Researcher: The target is ribosomal RNA large subunit methyltransferase H from Beijerinckia indica subsp. indica.

Target sequence: MRLQLIGIGRTKAGAERELTARYLERAGQAGRAIGFPSVELREIEESRARRGDERKAQEGKAIRALLQPASLIVAFDEHGRSIDSEGFADCLGQARDSGKAMMHFLIGGADGLEPALTESAAFVFAFGKMTWPHQLVRIMAAEQIYRAMTILGHHPYHRA

Starting minibinder: DDDDDDDDDDLERYRRRWRENAEPLFKQFDEELARYARKFFENFLKFISDKFPDSSRKPAFVSYLAKFARKNFKDFFFDDDDDRRRR

Computed backbone of the complex, before any changes:
């Protein structure tokens, strides 16, 4: 199953880009032997519309243009359910085993995701009870994807 | 007990709450990511303290700070592809 992280906002050169790229590269390397042939990042430019609802709608339209017709959609949103690393790994493993060709991981911009996307997603997750800047959510998602590969592949990286 | 809580500004109260709620999550992440997130957060609070020195706006401060972080986070990483900072 191919994995695609879709993030609103372009990552500039620096620690954020390096950490995200490193975790996704490790995830791609660890995932190939266990049924995840590729992991990629797609960046969508933030909307310049004046209203927050218009920005979310324009960003949502751009996200929908990237979604595969028969894919699994995972949204990261502050109102999502809390996730632990074992539960996240099980989610990825079950989707792979059900024959899904792609899983999309959606991370909104500064205003969050368009509500229609979170309402239609198969899963909506949050990182604990805190509200996080979307740039940190992107790095956290990349690290958890890598961690999920290590759990499914029985590597010692993950510790409960 | 200690009455210093009445002298705490909203920024220090938010910093304390953030550490108490975020530190358990950092045990689930790689130590490098946890250090990055802590450093980012301290730099962000310093930026907010410099931009908004008046801490008397307590009722919405935590919500405002979270909203502000989401809209302005990229400014702390010196995005060279975005020239809006030069205006």
């Amino acid at each position: 199953m191919r994995l695609q992280l879709i993030g609103i906002g372009r990552t500039k050169a620096g620690a954020e880009r390096e950490l995200t790229a490193r975790y996704l590269e490790r995830a791609g390397q660890a995932g190939r032997a266990i049924g995840f042939p590729s992991v990629e990042l797609r960046e969508i430019e933030e909307s310049r519309a004046r209203r927050g609802d218009e920005r979310k709608a324009q960003e949502g339209k751009a996200i929908r243009a990237l979604l595969q017709p028969a894919s699994l959609i995972v949204a990261f949103d502050e109102h999502g359910r809390s996730i632990d690393s074992e539960g996240f790994a099980d989610c990825l493993g079950q989707a792979r085993d059900s024959g899904k060709a792609m899983m999309h991981f959606l991370i909104g911009g500064a205003d969050g995701l368009e509500p229609a996307l979170t309402e239609s997603a198969a899963f909506v997750f949050a990182f604990g009870k805190m509200t996080w800047p979307h740039q940190l959510v992107r790095i956290m998602a990349a690290e958890q994807i890598y961690r999920a590969m290590t759990i499914l592949g029985h590597h010692p990286y993950h510790r409960a | 007990d200690d009455d210093d809580d009445d002298d705490d500004d909203d920024l220090e109260r938010y910093r304390r709450r953030w550490r108490e709620n975020a530190e358990p999550l950092f045990k689930q992440f790689d130590e490098e990511l946890a250090r990055y997130a802590r450093k980012f957060f301290e730099n962000f609070l310093k930026f907010i303290s410099d931009k908004f020195p008046d801490s008397s706006r307590k009722p919405a401060f935590v919500s405002y700070l979270a909203k502000f972080a989401r809209k302005n986070f990229k400014d702390f990483f010196f995005d060279d592809d975005d020239d809006r900072r030069r205006r």

All structures and outcomes here are computed predictions, untested by experiment.

What do the binder swaps Phe77Asp and Phe78Leu do?

Modeller: Predicted affinity increases, making this mutant the current lead. In this binder loop, Asp77 now grazes target Lys12, while position 78 gives up its faint contact with that lysine. Opposite charges may help, but such light contacts explain little.

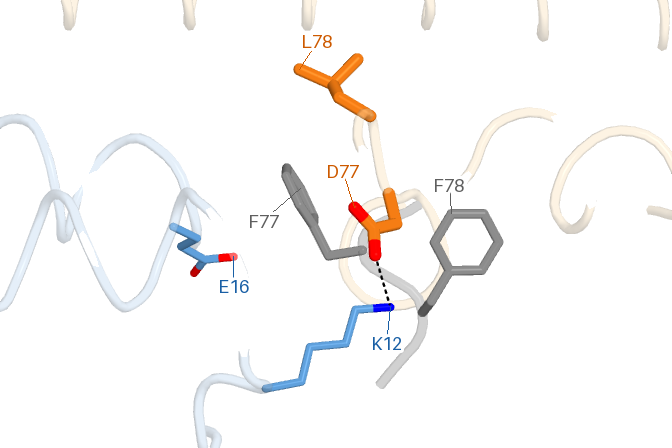
Phe77Asp and Phe78Leu near target Lys12 and Glu16, with old side chains gray, new ones orange and target residues blue. The close-ups each come from a single predicted structure, whose polar contacts are dashed; the text goes by what most predictions agree on, which may be fewer bonds.

Researcher: What about Ala37Leu with Phe73Trp?

Modeller: The pair brings a predicted gain and is carried forward. Ala37, in the binder's second helix, had no lasting contact, whereas leucine reaches target Leu136 and Met140. In the third helix, Trp73 keeps the contact with target Pro133 but loses a backbone hydrogen bond to Gln135. Better filling of a hydrophobic surface is a plausible reason, though neither swap is isolated.

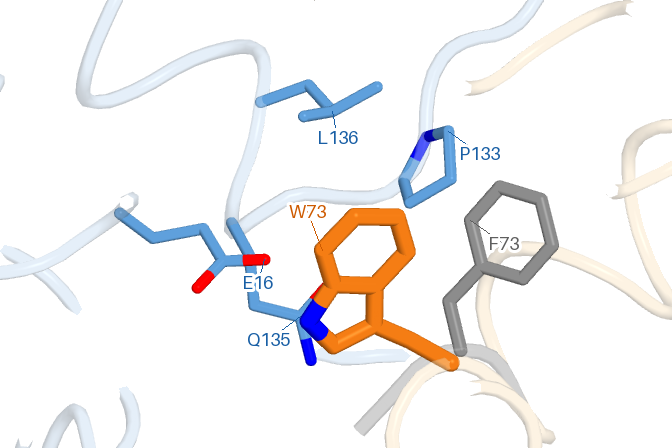
Phe73Trp with target Pro133, Gln135 and Leu136.

Researcher: And Asp30Ile with Glu32Thr?

Modeller: That is a large predicted loss, and the binder cannot be placed reliably. In the current lead, Asp30, in the loop before the second helix, hydrogen-bonds to target Tyr23 and Tyr157. Binder Glu32 lies against target Leu19 and forms a salt bridge with Arg22. Isoleucine cannot make those side-chain hydrogen bonds, and threonine has no charge, so either could be responsible.

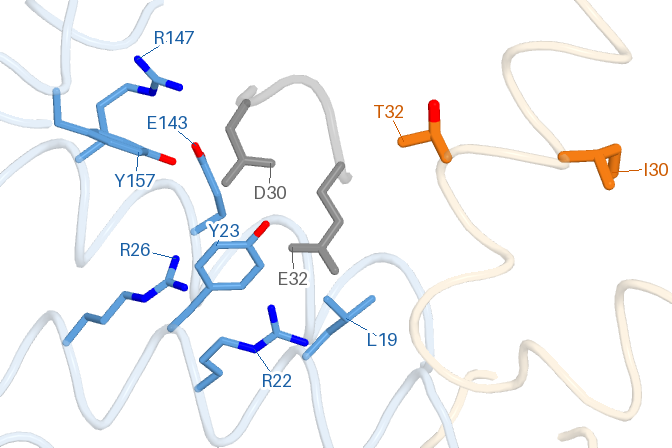
Asp30Ile and Glu32Thr overlaid on the earlier pose, with target Leu19, Arg22, Tyr23 and Tyr157.

Researcher: How does Asp30Leu with Leu37Gln fare?

Modeller: It is predicted to be very harmful, and no trustworthy pose emerges. Leu30 offers the target's tyrosines no side-chain hydrogen bond, and Gln37 puts a polar amide where leucine met target Leu136 and Met140. Both look like chemical mismatches.

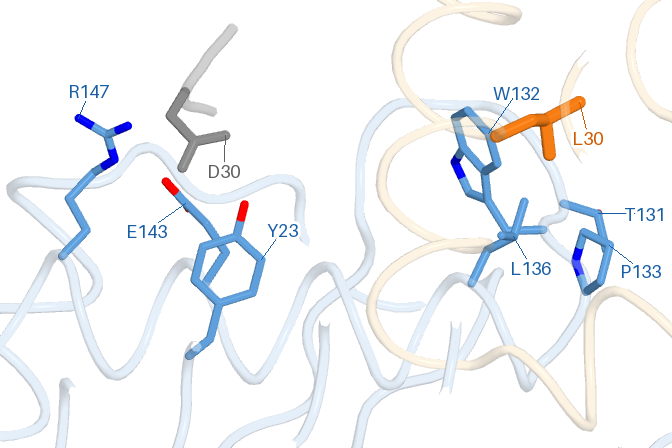
Asp30Leu overlaid on the earlier pose, with target Tyr23, Glu143 and Arg147.

Researcher: What happens with Phe29Trp and Leu33Gln?

Modeller: Predicted affinity decreases sharply, leaving the binding mode uncertain. Binder Phe29 sits against target Phe127, Met140, Glu143 and Gln144, and binder Leu33 against Tyr23, Ile139, Met140 and Glu143. Tryptophan may be too bulky for this partly hydrophobic site, or glutamine too polar.

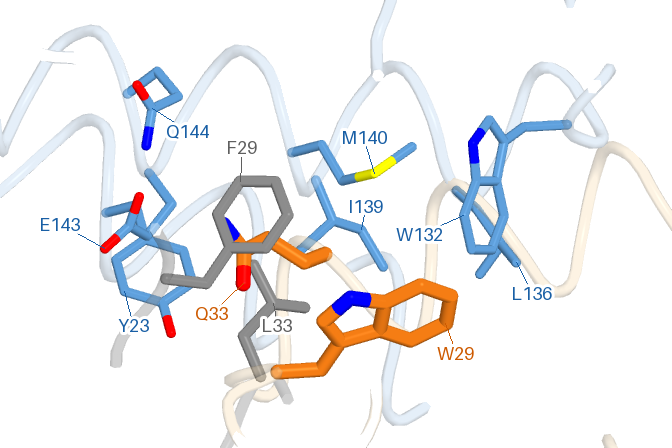
Phe29Trp and Leu33Gln overlaid on the earlier pose, with target Tyr23, Ile139, Met140 and Glu143.

Researcher: And Asp30Glu with Tyr36Phe?

Modeller: This is a heavy predicted loss, with no dependable pose. Glutamate keeps the charge, but its extra length may spoil the bonds to the target's tyrosines. Binder Tyr36 rests on target Ala15, Glu16, Leu19 and Leu136 and hydrogen-bonds to Glu16, which phenylalanine's ring cannot do without a hydroxyl.

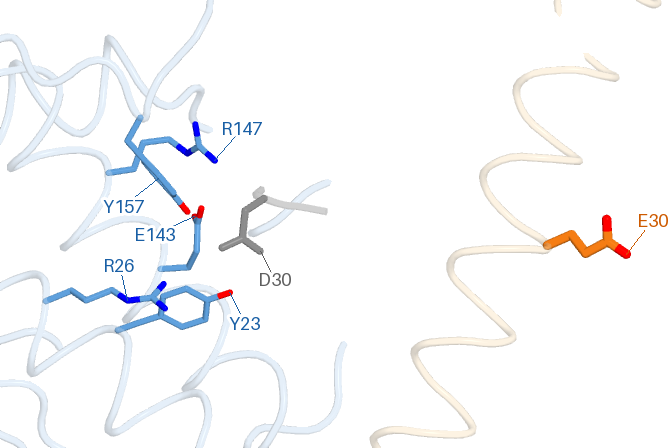
Asp30Glu overlaid on the earlier pose, with target Tyr23, Glu143 and Tyr157.

Researcher: What do Gln28Gly and Ala66Arg do?

Modeller: They are predicted to be harmful, so the current lead stays. Gly28 retains the backbone hydrogen bonds to target Gln144 and Arg147, but its flexibility may loosen the end of the binder's first helix. Arg66 loses alanine's contact with target Thr131, and binder Asp30 loses its bond to target Tyr157.

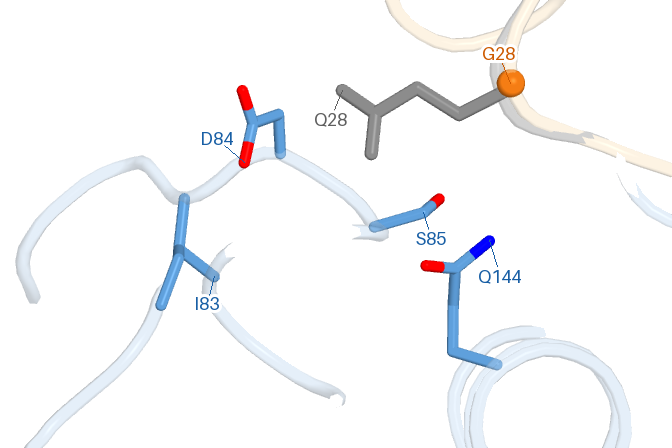
Gln28Gly with target Asp84, Ser85 and Gln144.

Researcher: What about Glu32Ile with Lys71Tyr?

Modeller: Predicted affinity decreases steeply, and the placement becomes unreliable. Isoleucine might suit target Leu19, but it cannot replace the salt bridge to Arg22. Binder Lys71 has no persistent contact in the current lead, so suspicion falls more on position 32, without proof.

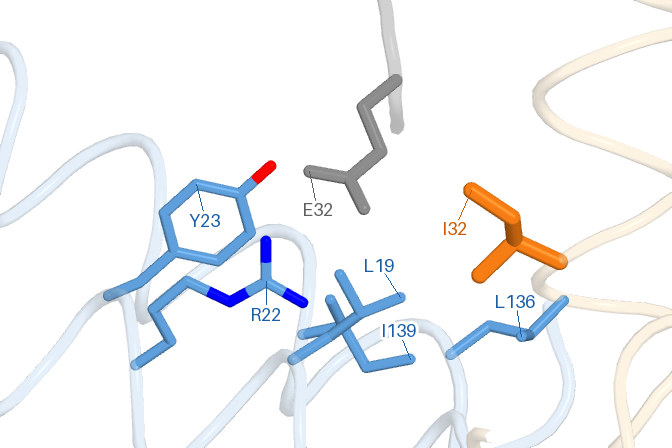
Glu32Ile overlaid on the earlier pose, with target Leu19 and Arg22.

Researcher: And Phe40Tyr with Arg86Phe?

Modeller: The pair gives a large predicted gain and becomes the current lead. Phe40, in the second helix, touched target Pro133 and Leu136. Tyrosine keeps the Leu136 contact and adds a hydrogen bond to Gln135, as its hydroxyl allows. Binder Phe76 also bonds to Gln135 through the backbone, and binder Gln28 gains contact with target Asp84 and a hydrogen bond to Ser85. Position 86 stays off the target, so Tyr40 is the likelier contributor, though it is not isolated.

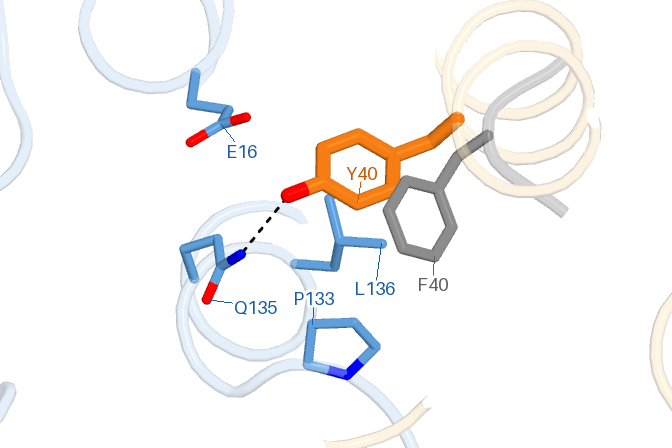
Phe40Tyr with target Pro133, Gln135 and Leu136.

Researcher: How do Lys74Ala and Asp80Glu compare?

Modeller: They bring a large predicted loss. Binder Lys74 lay against target Thr131, while alanine instead makes a backbone hydrogen bond to target Lys12. Position 80 makes no lasting contact either way. Binder Tyr40 loses its bond to target Gln135, and binder Trp73 loses its bond to the target's Thr131 backbone and its contact with Trp132. The lysine may help hold this arrangement.

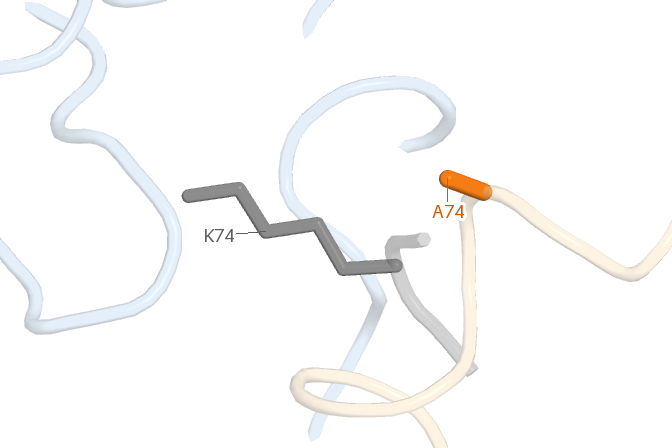
Lys74Ala, with the old binder overlaid on the new pose and no target residue close enough to draw.

Researcher: What about Arg70His with Asp75Asn?

Modeller: These third-helix swaps are predicted to be very harmful. Arg70 has no stable contact in the current lead, whereas histidine bonds to the target's Thr131 backbone and touches Trp132 and Pro133. Asn75 loses a faint contact with target Ala110. Binder Trp73 gives up its hold on Thr131 and Trp132, and binder Tyr40 its bond to target Gln135, so histidine may be displacing better interactions.

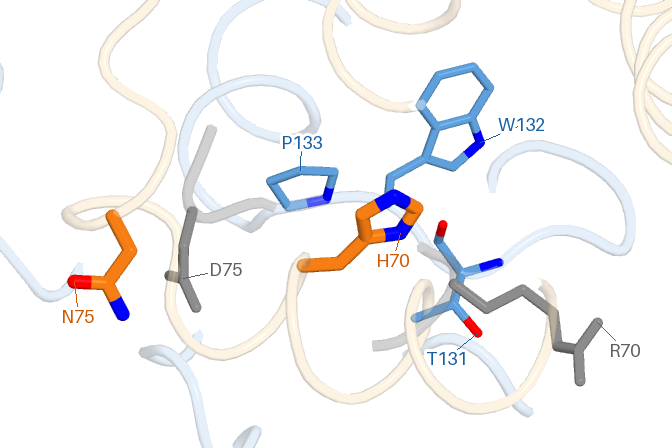
Arg70His and Asp75Asn near target Thr131, Trp132 and Pro133, with the old binder overlaid on the new pose.

Researcher: And Leu11Phe with Asn21Ile?

Modeller: Predicted affinity decreases greatly. In the first helix, position 11 stays clear of the target, and position 21 trades a glancing contact with target Met130 for one with Lys129. The pose shifts, separating binder Trp18 from target Trp132 and binder Gln28 from target Asp84. The swapped residues' own contacts do not explain this.

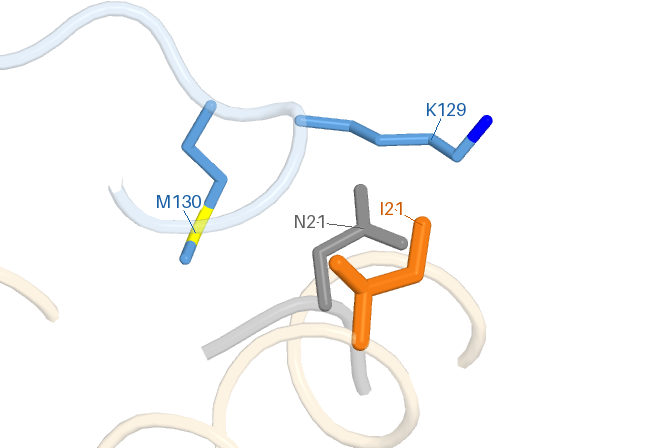
Asn21Ile with target Lys129 and Met130.

Researcher: What does Gln28Gly do alongside Arg70His?

Modeller: The result is a major predicted loss. Glycine keeps the backbone bonds to target Gln144 and Arg147 but drops glutamine's contacts with Asp84 and Ser85. His70 settles against target Ala110 and Trp132 through His134. The binder moves, and its Tyr40 and Trp73 lose their hydrogen bonds to target Gln135 and Thr131, respectively.

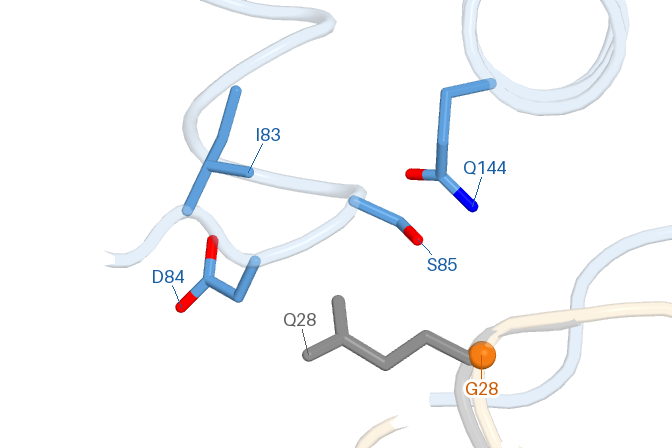
Gln28Gly with target Asp84, Ser85 and Gln144.

Researcher: And Arg70His with Arg85Phe?

Modeller: Predicted affinity decreases substantially. His70 bonds to the target's Thr131 backbone, and binder Phe85, replacing an unengaged tail arginine, reaches target Leu19 and Arg22. Yet the pose shifts and the same Tyr40 and Trp73 bonds vanish. That happens in each His70 mutant, suggesting that histidine competes for the target loop around Thr131.

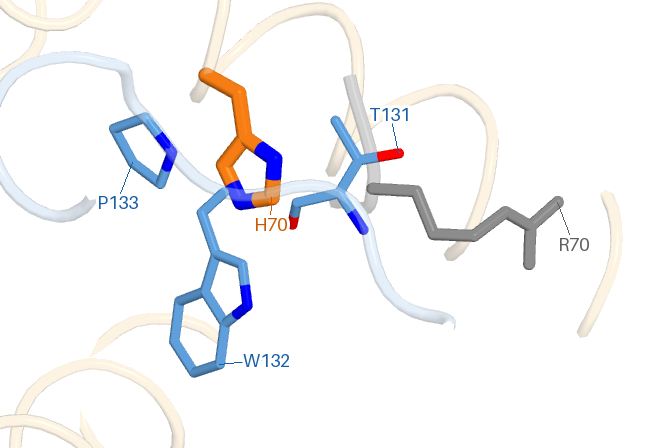
Arg70His near target Thr131, Trp132 and Pro133, with the old binder overlaid on the new pose.

Researcher: How about Trp18Met with Gln28Gly?

Modeller: Together they are predicted to be strongly harmful. Binder Trp18 spans target Met130 and Trp132, but the slimmer methionine touches only Met130. Gly28 keeps just the backbone bond to target Arg147. Binder Leu33 and Leu37 also lose contact with target Met140 and Trp132, respectively, which suggests looser hydrophobic packing.

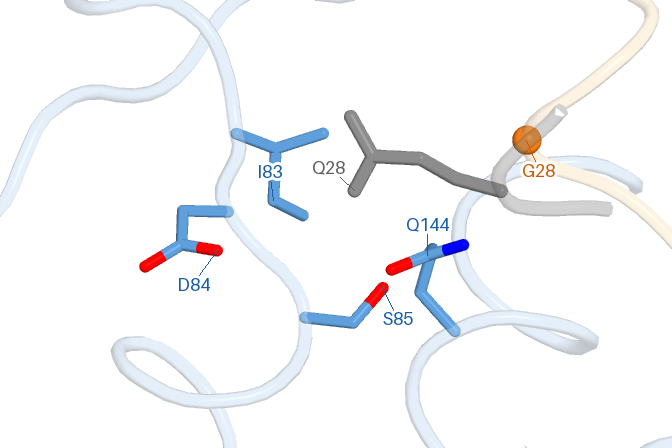
Gln28Gly beside target Ile83, Asp84, Ser85 and Gln144.

Researcher: What happens with Gln28Met and Arg84Lys?

Modeller: They give a large predicted loss. Met28 touches target Ile83 and Asp84 and preserves the backbone bonds to Gln144 and Arg147, but lacks the amide that could bond to Ser85. Binder Lys84 loses arginine's slight contact with target Glu46. The hydrogen bonds of binder Tyr40 and Trp73 disappear too, so the cost may not be purely local.

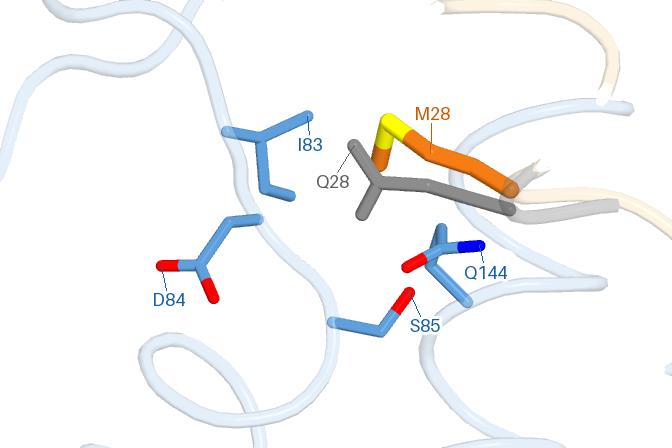
Gln28Met with target Ile83, Asp84 and Ser85.

Researcher: And Lys74Asn with Arg84Ile?

Modeller: Predicted affinity decreases markedly. Asn74 leaves target Thr131 and only skims Arg10, Lys12 and Gln135, while Ile84 makes no lasting contact. The binder shifts, and its Gln28 loses contact with target Asp84 and a bond to Ser85. As with alanine, a shorter side chain at 74 may fail to steady the third helix.

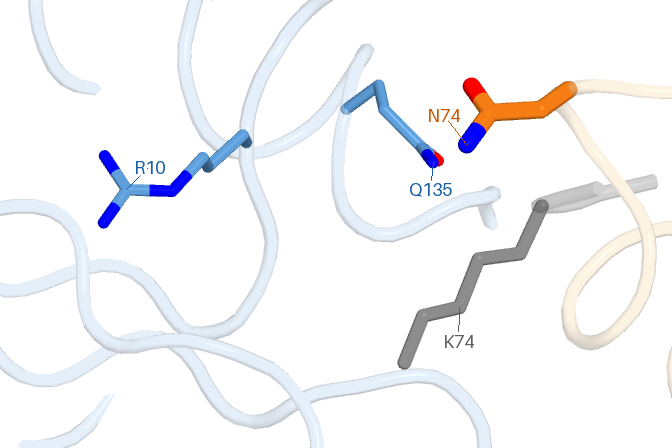
Lys74Asn near target Arg10 and Gln135, with the old binder overlaid on the new pose.

Researcher: What about Phe26Ser with Asp77Ala?

Modeller: That pair is a severe predicted loss. Binder Phe26 rests against target Trp132, a contact that small, polar serine does not keep. Ala77 removes a negative charge close to target Glu16, which might be expected to help. However, the pose changes and binder Gln28 loses its bonds to target Ser85. The missing aromatic contact is a plausible cause.

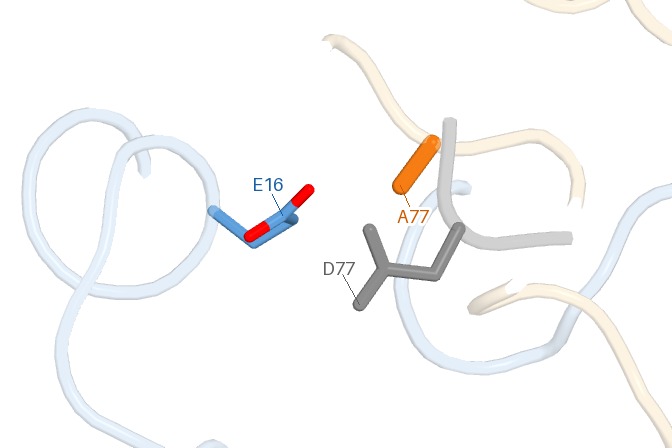
Asp77Ala near target Glu16, with the old binder overlaid on the new pose.

Researcher: Which design comes out best overall?

Modeller: The one carrying Ala37Leu, Phe40Tyr, Phe73Trp, Phe77Asp, Phe78Leu and Arg86Phe. It shows a large predicted gain over the start, with a confidently modelled interface.

Its sequence is: DDDDDDDDDDLERYRRRWRENAEPLFKQFDEELARYLRKYFENFLKFISDKFPDSSRKPAFVSYLAKFARKNWKDFDLDDDDDRRFR

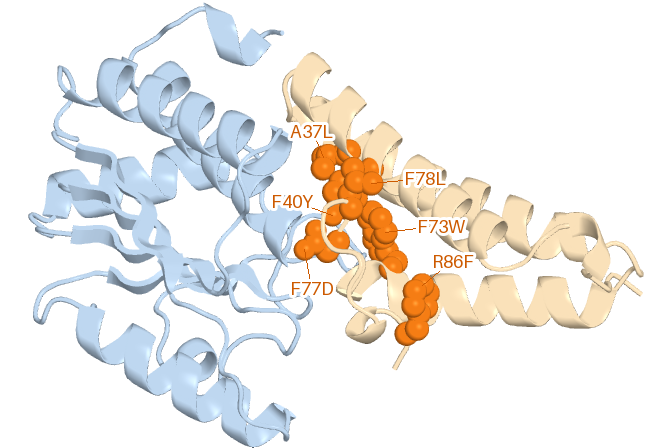
The whole final complex, with the target pale blue, the binder pale orange and side chains that differ from the start as orange spheres.

Researcher: So what does this target want from a binder?

Modeller: The predictions favor hydrophobic side chains over the target's Phe127, Met130, Trp132, Pro133, Leu136, Ile139 and Met140. The binder supplies aromatic rings at Trp18, Phe26, Phe29 and Trp73, and leucines at 25, 33 and 37.

Around these, they favor well-placed polar groups: binder Gln28 for target Ser85, a short Asp30 for target Tyr23 and Tyr157, and an acidic Glu32 for target Arg22. Binder Tyr36 and Tyr40 combine packing with hydrogen bonds to target Glu16 and Gln135, respectively, while the long binder Lys74 reaches target Thr131.

They disfavor shrinking the binder's aromatics, putting polar residues at 33 or 37, replacing Gln28, Asp30 or Glu32, shortening Lys74, and placing histidine at 70, whose new contacts come with the loss of existing ones. Every swap comes paired with another, so these preferences for single positions remain inferences.